# Designing a nanobody against Plasmodium berghei P47

The target is the 6-Cys domain of female gametocyte surface protein P47 from Plasmodium berghei.

Target sequence: NIDGCDFTVPKGKGLYKNGFALSEINNDEEICTVHIGRGQNSNAAGLKCPYNLTPAHCFKHVLYEKKYKNGNNVFQTFLLDDVLRTVDIEYYYNAKLSAHIVGIPTIPEKSETVRCVCEHDGKKGIMELKISSSKN

Starting nanobody, numbered sequentially: EVQLVESGGGLVQPGGSLTLSCAASGSISSFDFVAWYRQAPGKKRELVAGIYSDGSKNYMDSVKGRFTISRDNAKNSVYLQMNSLRAEDTAVYYCAAFTYGGKIKDYWGQGTLVTVSS

Predicted structure:
Amino acid sequence: NIDGCDFTVPKGKGLYKNGFALSEINNDEEICTVHIGRGQNSNAAGLKCPYNLTPAHCFKHVLYEKKYKNGNNVFQTFLLDDVLRTVDIEYYYNAKLSAHIVGIPTIPEKSETVRCVCEHDGKKGIMELKISSSKN
Amino acid sequence: EVQLVESGGGLVQPGGSLTLSCAASGSISSFDFVAWYRQAPGKKRELVAGIYSDGSKNYMDSVKGRFTISRDNAKNSVYLQMNSLRAEDTAVYYCAAFTYGGKIKDYWGQGTLVTVSS
Repeated sequence: NIDGCDFTVPKGKGLYKNGFALSEINNDEEICTVHIGRGQNSNAAGLKCPYNLTPAHCFKHVLYEKKYKNGNNVFQTFLLDDVLRTVDIEYYYNAKLSAHIVGIPTIPEKSETVRCVCEHDGKKGIMELKISSSKN
Repeated sequence: EVQLVESGGGLVQPGGSLTLSCAASGSISSFDFVAWYRQAPGKKRELVAGIYSDGSKNYMDSVKGRFTISRDNAKNSVYLQMNSLRAEDTAVYYCAAFTYGGKIKDYWGQGTLVTVSS
């Protein structure tokens, strides 16, 4: 399996290496963390969510923490291109599988963390994508 | 191939109103998502409001209740009605359109400046 989060089946049984069935989580939400970039196994990641996805077309749009000087940071929707400050990011969507794929051929100069949220029946799976800028 | 042209920007006092328009050279109904973004100096471009092909709408929290996105398929145009404008709404506003079949494609206008100042 490639790196990513599949929110429809137990971990290791889905389209991607990580994830969990939303029906099986005990809390209202749970985080699926994926690391890509320099020093990682790949610079691509996937997300499967046939439910309510926020933003609806992750990874082209992502939730990213907007920092305010008063310390009241909030997540807002941004283009991943703008978060990573690059234009060579590739985005794919397979509607039949409800699967999203991002490829980042050029590793950004700064590490960044972005989110997409998959929600069904009051349960949230939070994909947290950490994109590493290695020093080497 | 697809061109988007914004208009309607300008200088307006706080509390005022402004309507932005985005005209498309092709059929606007062929896009999966059409939206307004804004970018203030030194800031990242952020999604303000969008409208999907099924008519559903998305707004950033700080503009809900003040801004309304709408679409006129006959005129191949998308509009952003901005009411109760605040200084923090000052930005260059961009119209964008997206197709999501397979590789995602995006098309952008050149932007229109909105300045909210007394």

All structures and outcomes here are computed predictions, and none has been tested experimentally.

## 1. Y100I

Binder Y100, in the CDR3 loop, rests against target H57. Where Y100I is made, predicted affinity slips.

The variant cannot be placed on the target with confidence, so contacts offer no explanation. Isoleucine may be a poor substitute for a flat ring beside histidine. The starting design remains the reference, the best design so far.

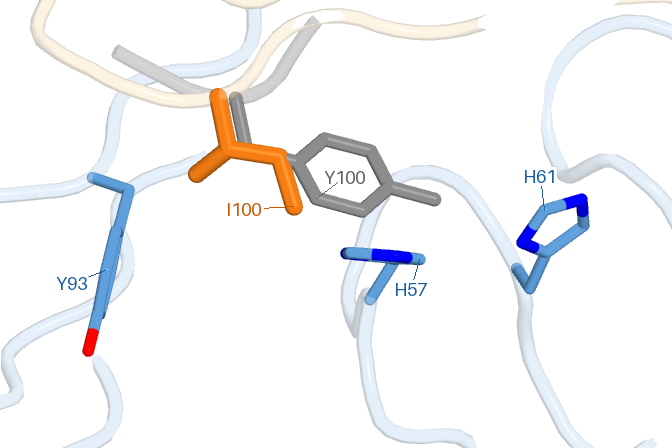
Y100I is shown near target H57, H61 and Y93, with the old side chain gray, the new one orange and target residues blue. Dashes in these pictures mark polar contacts in a single prediction; the text counts only contacts that most of the models share.

## 2. F33Y and K103I

Binder F33 in CDR1 touches target H61, and K103 in CDR3 lies against target Y92. The predicted call on F33Y with K103I: worse.

Both new residues keep those partners, while binder K44 loses contact with target V83. The contacts do not show which swap is responsible, and neither is kept.

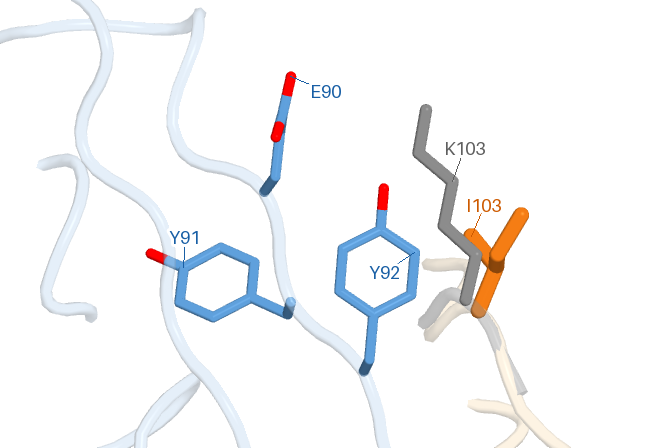
K103I is shown with target E90, Y91 and Y92.

## 3. Y100N

This swap replaces the binder ring beside target H57 with a small polar amide. Bearing Y100N, the binder is predicted to bind less strongly.

N100 touches target Y93 instead of H57. Binder D32 gains a hydrogen bond to H57, but this apparently fails to make up for the ring. The reference keeps Y100.

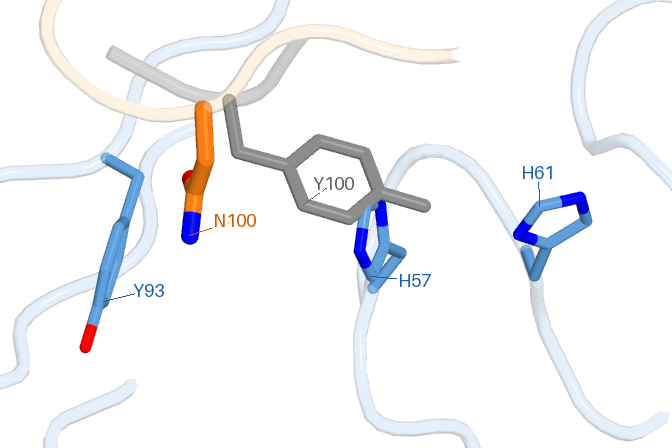
Y100N is shown with target H57, H61 and Y93.

## 4. G101E

Binder G101, in CDR3, has no steady contact with the target. Next to the reference, the G101E variant is predicted to bind better.

The glutamate forms a hydrogen bond to the backbone of target A95. This added link may outweigh two lost framework contacts, binder K44 with target Y64 and binder E46 with target F78. G101E is carried forward.

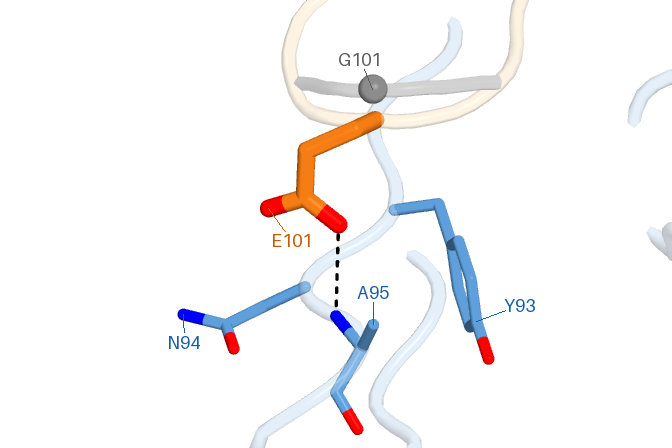
G101E is shown with target Y93, N94 and A95.

## 5. Y100F and I104V

Binder Y100 meets target H57, while I104, also in CDR3, lies against target Y91 and shares a backbone hydrogen bond with it. With Y100F and I104V, modelled engagement of the target intensifies.

F100 stays against H57 without the hydroxyl. V104 preserves both links to Y91 and also touches target K60. Elsewhere, binder Y52 and F98 ease away from target A56 and H61, respectively. The trimmed side chains may fit more comfortably, though neither swap can be credited alone. Both enter the reference.

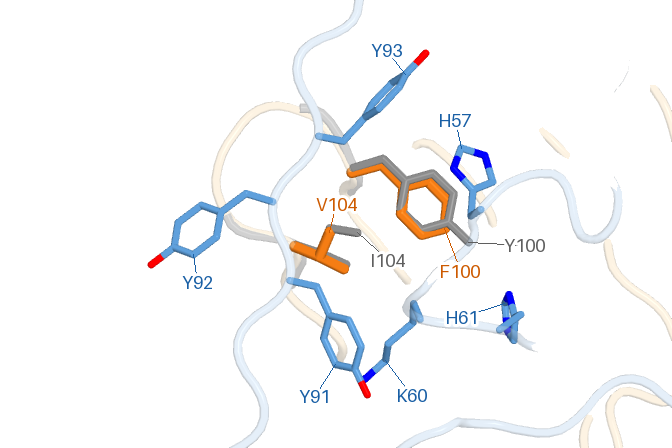
Y100F and I104V are shown with target H57, K60, H61, Y91, Y92 and Y93.

## 6. F100Q and K103I

Binder F100 contacts target H57, and binder K103 contacts target Y92. When F100Q and K103I are introduced into the reference, predicted binding declines sharply.

Q100 touches target H57 and Y93 and even hydrogen-bonds to H57, while I103 only grazes target Y91 and Y92. Binder K44 also loses its contacts with target Y64, D82 and V83. The missing ring, the looser fit at Y92, or both could be responsible. Neither swap is kept.

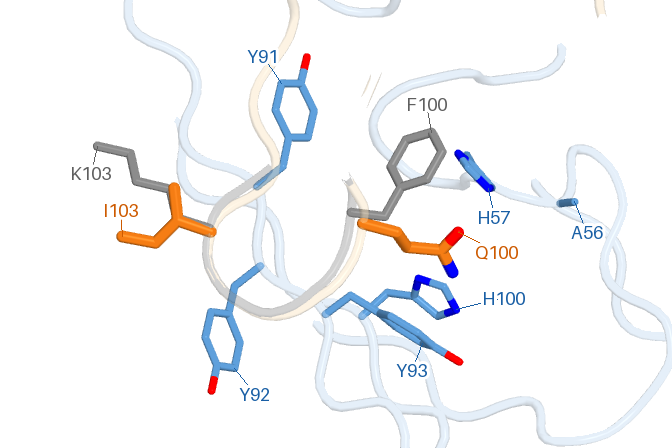
F100Q and K103I are shown with target residues including H57, Y91, Y92 and Y93.

## 7. F100S

Here a small serine replaces the binder phenyl ring that rests on target H57. Where F100S is made, predicted affinity drops steeply.

S100 scarcely reaches target H57 or Y93, so it probably leaves this surface poorly covered. New contacts elsewhere, including binder F33 with H57, do not compensate. F100 stays.

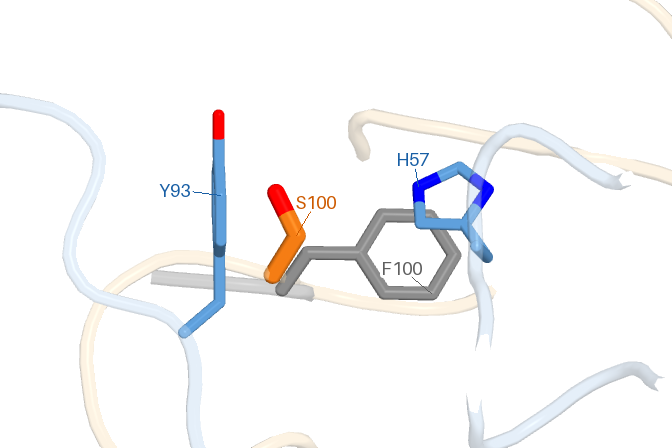
F100S is shown with target H57 and Y93.

## 8. D106I

Binder D106, in CDR3, sits against target K60 and forms a salt bridge with it. The predicted call on D106I: far worse.

No reliable arrangement of the complex emerges, so the new contacts are unknown. Isoleucine cannot pair with a positive charge, which makes loss of the salt bridge the likely cause. D106 stays.

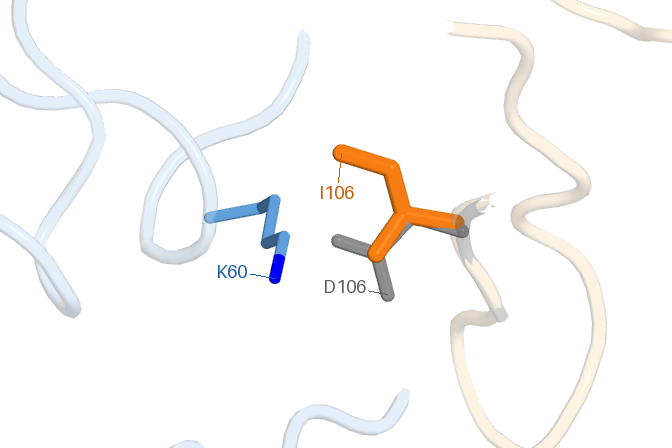
D106I is shown with target K60.

## 9. V104W

Binder V104 touches target K60 and Y91, and its backbone bonds to that of Y91. Bearing V104W, the binder is expected to bind much less strongly.

W104 contacts target H57 and Y91, but the backbone hydrogen bond disappears, and binder D106 no longer fits closely against K60. The bulky indole probably pushes the loop out of position, which shows how a side chain swap can cost a main chain interaction. The reference keeps V104.

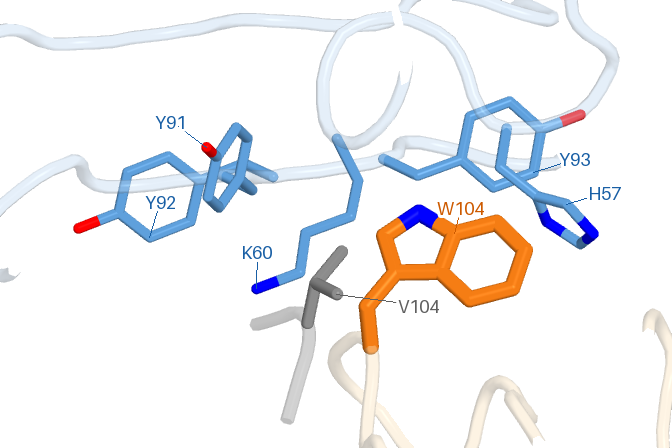
V104W is shown with target H57, K60, Y91, Y92 and Y93.

## 10. E101M and K103L

In the current reference, binder E101 only brushes target Y93 and A95, while K103 lies against target Y92. Next to that reference, the variant with E101M and K103L is predicted to bind far worse.

M101 settles against Y93 and A95, but L103 makes only glancing contact with target Y91 and Y92. The loop may miss the lysine's fit or either of its lost charges; the paired swaps leave this open. Both are dropped.

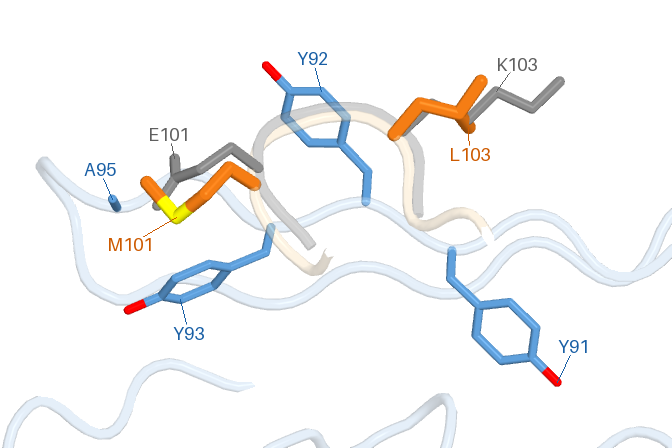
E101M and K103L are shown with target Y91, Y92, Y93 and A95.

## 11. Y52L

Binder Y52, in CDR2, makes only faint contact with target A56 and H57. With Y52L, modelled engagement of the target persists essentially unchanged.

L52 likewise just skims H57, suggesting that the tyrosine ring contributes little here. Binder R45 and L47 gain contacts with target L79 and T77, respectively, without evident benefit. The reference stays as it is.

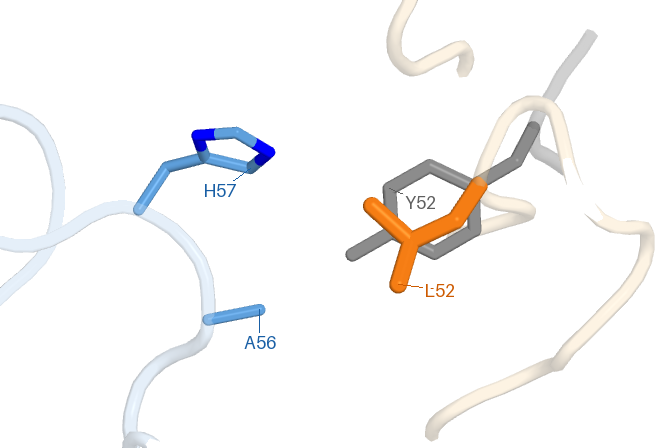
Y52L is shown with target A56 and H57.

## 12. Y52H and F98W

Binder Y52 grazes target A56 and H57, and F98 in CDR3 leans on target K60. When Y52H and F98W are introduced, predicted binding declines.

H52 now rests on H57, and W98 touches both K60 and target H61. However, binder V104 and D106 lose their close packing with K60. The larger ring may crowd that lysine, although its effect cannot be separated from that of Y52H. Neither swap is kept.

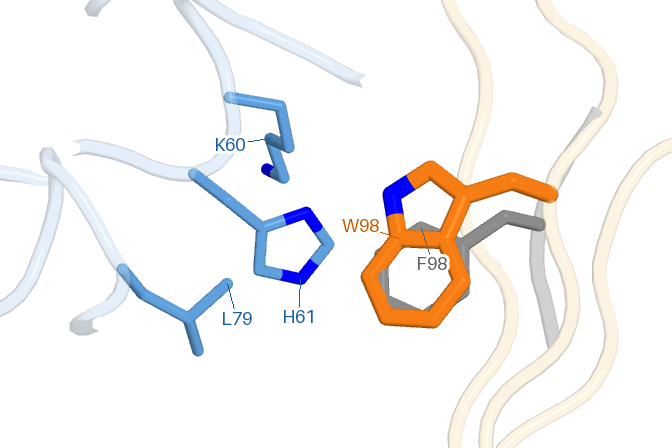
F98W is shown with target K60, H61 and L79.

## 13. F100I

This swap keeps the binder residue beside target H57 hydrophobic but trades its ring for a branched chain. Where F100I is made, computed affinity falls sharply.

I100 touches both H57 and target Y93, so lost contact is not the explanation. Together with the other swaps at position 100, this suggests that a flat aromatic shape matters more than hydrophobicity alone. F100 stays.

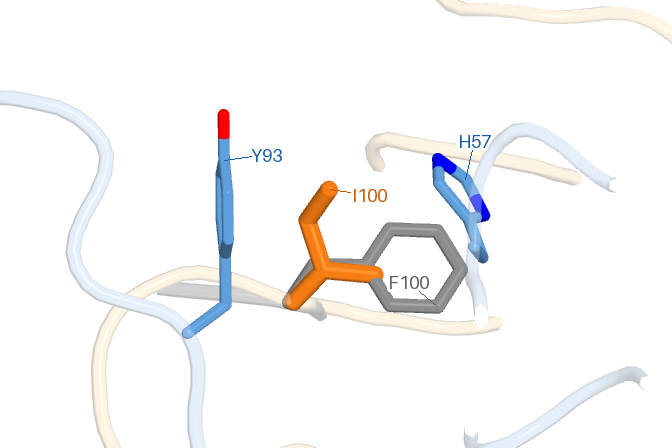
F100I is shown with target H57 and Y93.

## 14. E101V

Binder E101 lies at the edge of contact with target Y93 and A95. The predicted call on E101V: worse.

V101 touches the same residues just as lightly, so the contacts do not explain the decline. Glutamate may offer a useful charge or an intermittent hydrogen bond that valine cannot. E101 stays.

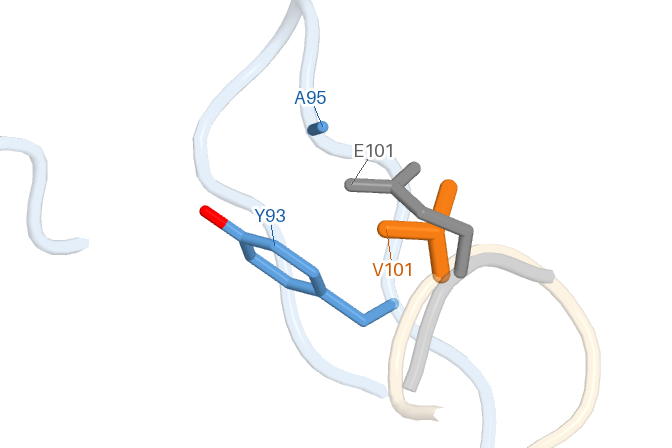
E101V is shown with target Y93 and A95.

## 15. Y52E

An acidic side chain replaces the binder tyrosine that skims target A56 and H57. Bearing Y52E, the binder is predicted to bind more strongly.

E52 fits against H57 and hydrogen-bonds to it, a bond not seen with tyrosine, leucine or histidine and a plausible source of the gain. Binder F33 also meets H57, and binder R45 adds contact with target L79 and a backbone hydrogen bond to target D82. Binder K44 and V104 lose touch with target Y64 and K60, respectively. Y52E is carried forward.

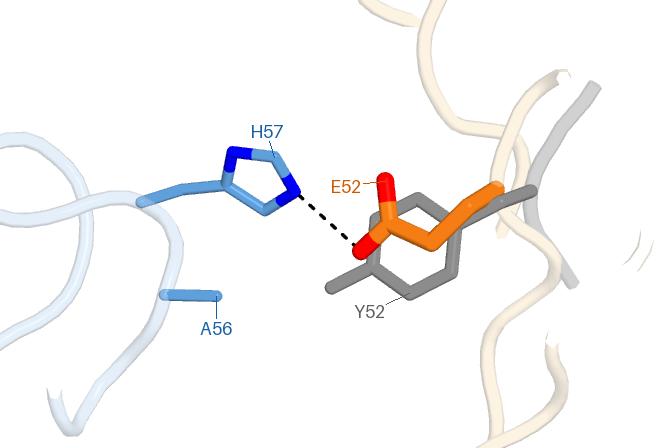
Y52E is shown with target A56 and H57.

## What this target wants from a binder

The best design carries Y52E, Y100F, G101E and I104V. It is predicted to bind far better than the start, and its interface is modelled with confidence.

Final sequence: EVQLVESGGGLVQPGGSLTLSCAASGSISSFDFVAWYRQAPGKKRELVAGIESDGSKNYMDSVKGRFTISRDNAKNSVYLQMNSLRAEDTAVYYCAAFTFEGKVKDYWGQGTLVTVSS

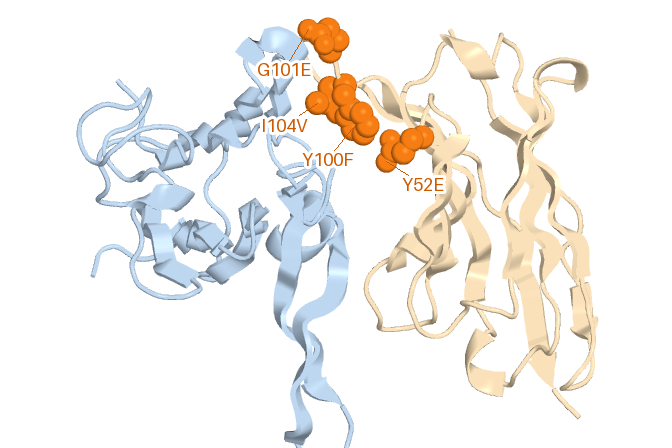
The whole final complex is shown with the target pale blue, the binder pale orange and the side chains that differ from the start as orange spheres.

The predictions favor a CDR3 that pairs its backbone with the target strand, binder G102 with target Y93 and binder V104 with target Y91. They favor an aromatic ring at binder position 100 against target H57, a compact hydrophobic residue at 104, and an acid at 106 for target K60. Glutamate is preferred at 52, where it bonds to H57, and at 101, although the bond from there to target A95 does not persist.

Binder K103 against target Y92 and binder F98 against target K60 look worth keeping, though both are changed only in paired swaps. The framework also contributes contacts whose importance is untested: binder Y37 bonds to target H61, R45 and E46 form salt bridges with target D82 and K66, respectively, and W108 rests on target L79.

The predictions disfavor nonaromatic residues at 100, a bulky ring at 104, and hydrophobic replacements for the acids at 101 and 106, even when such a swap adds contacts elsewhere.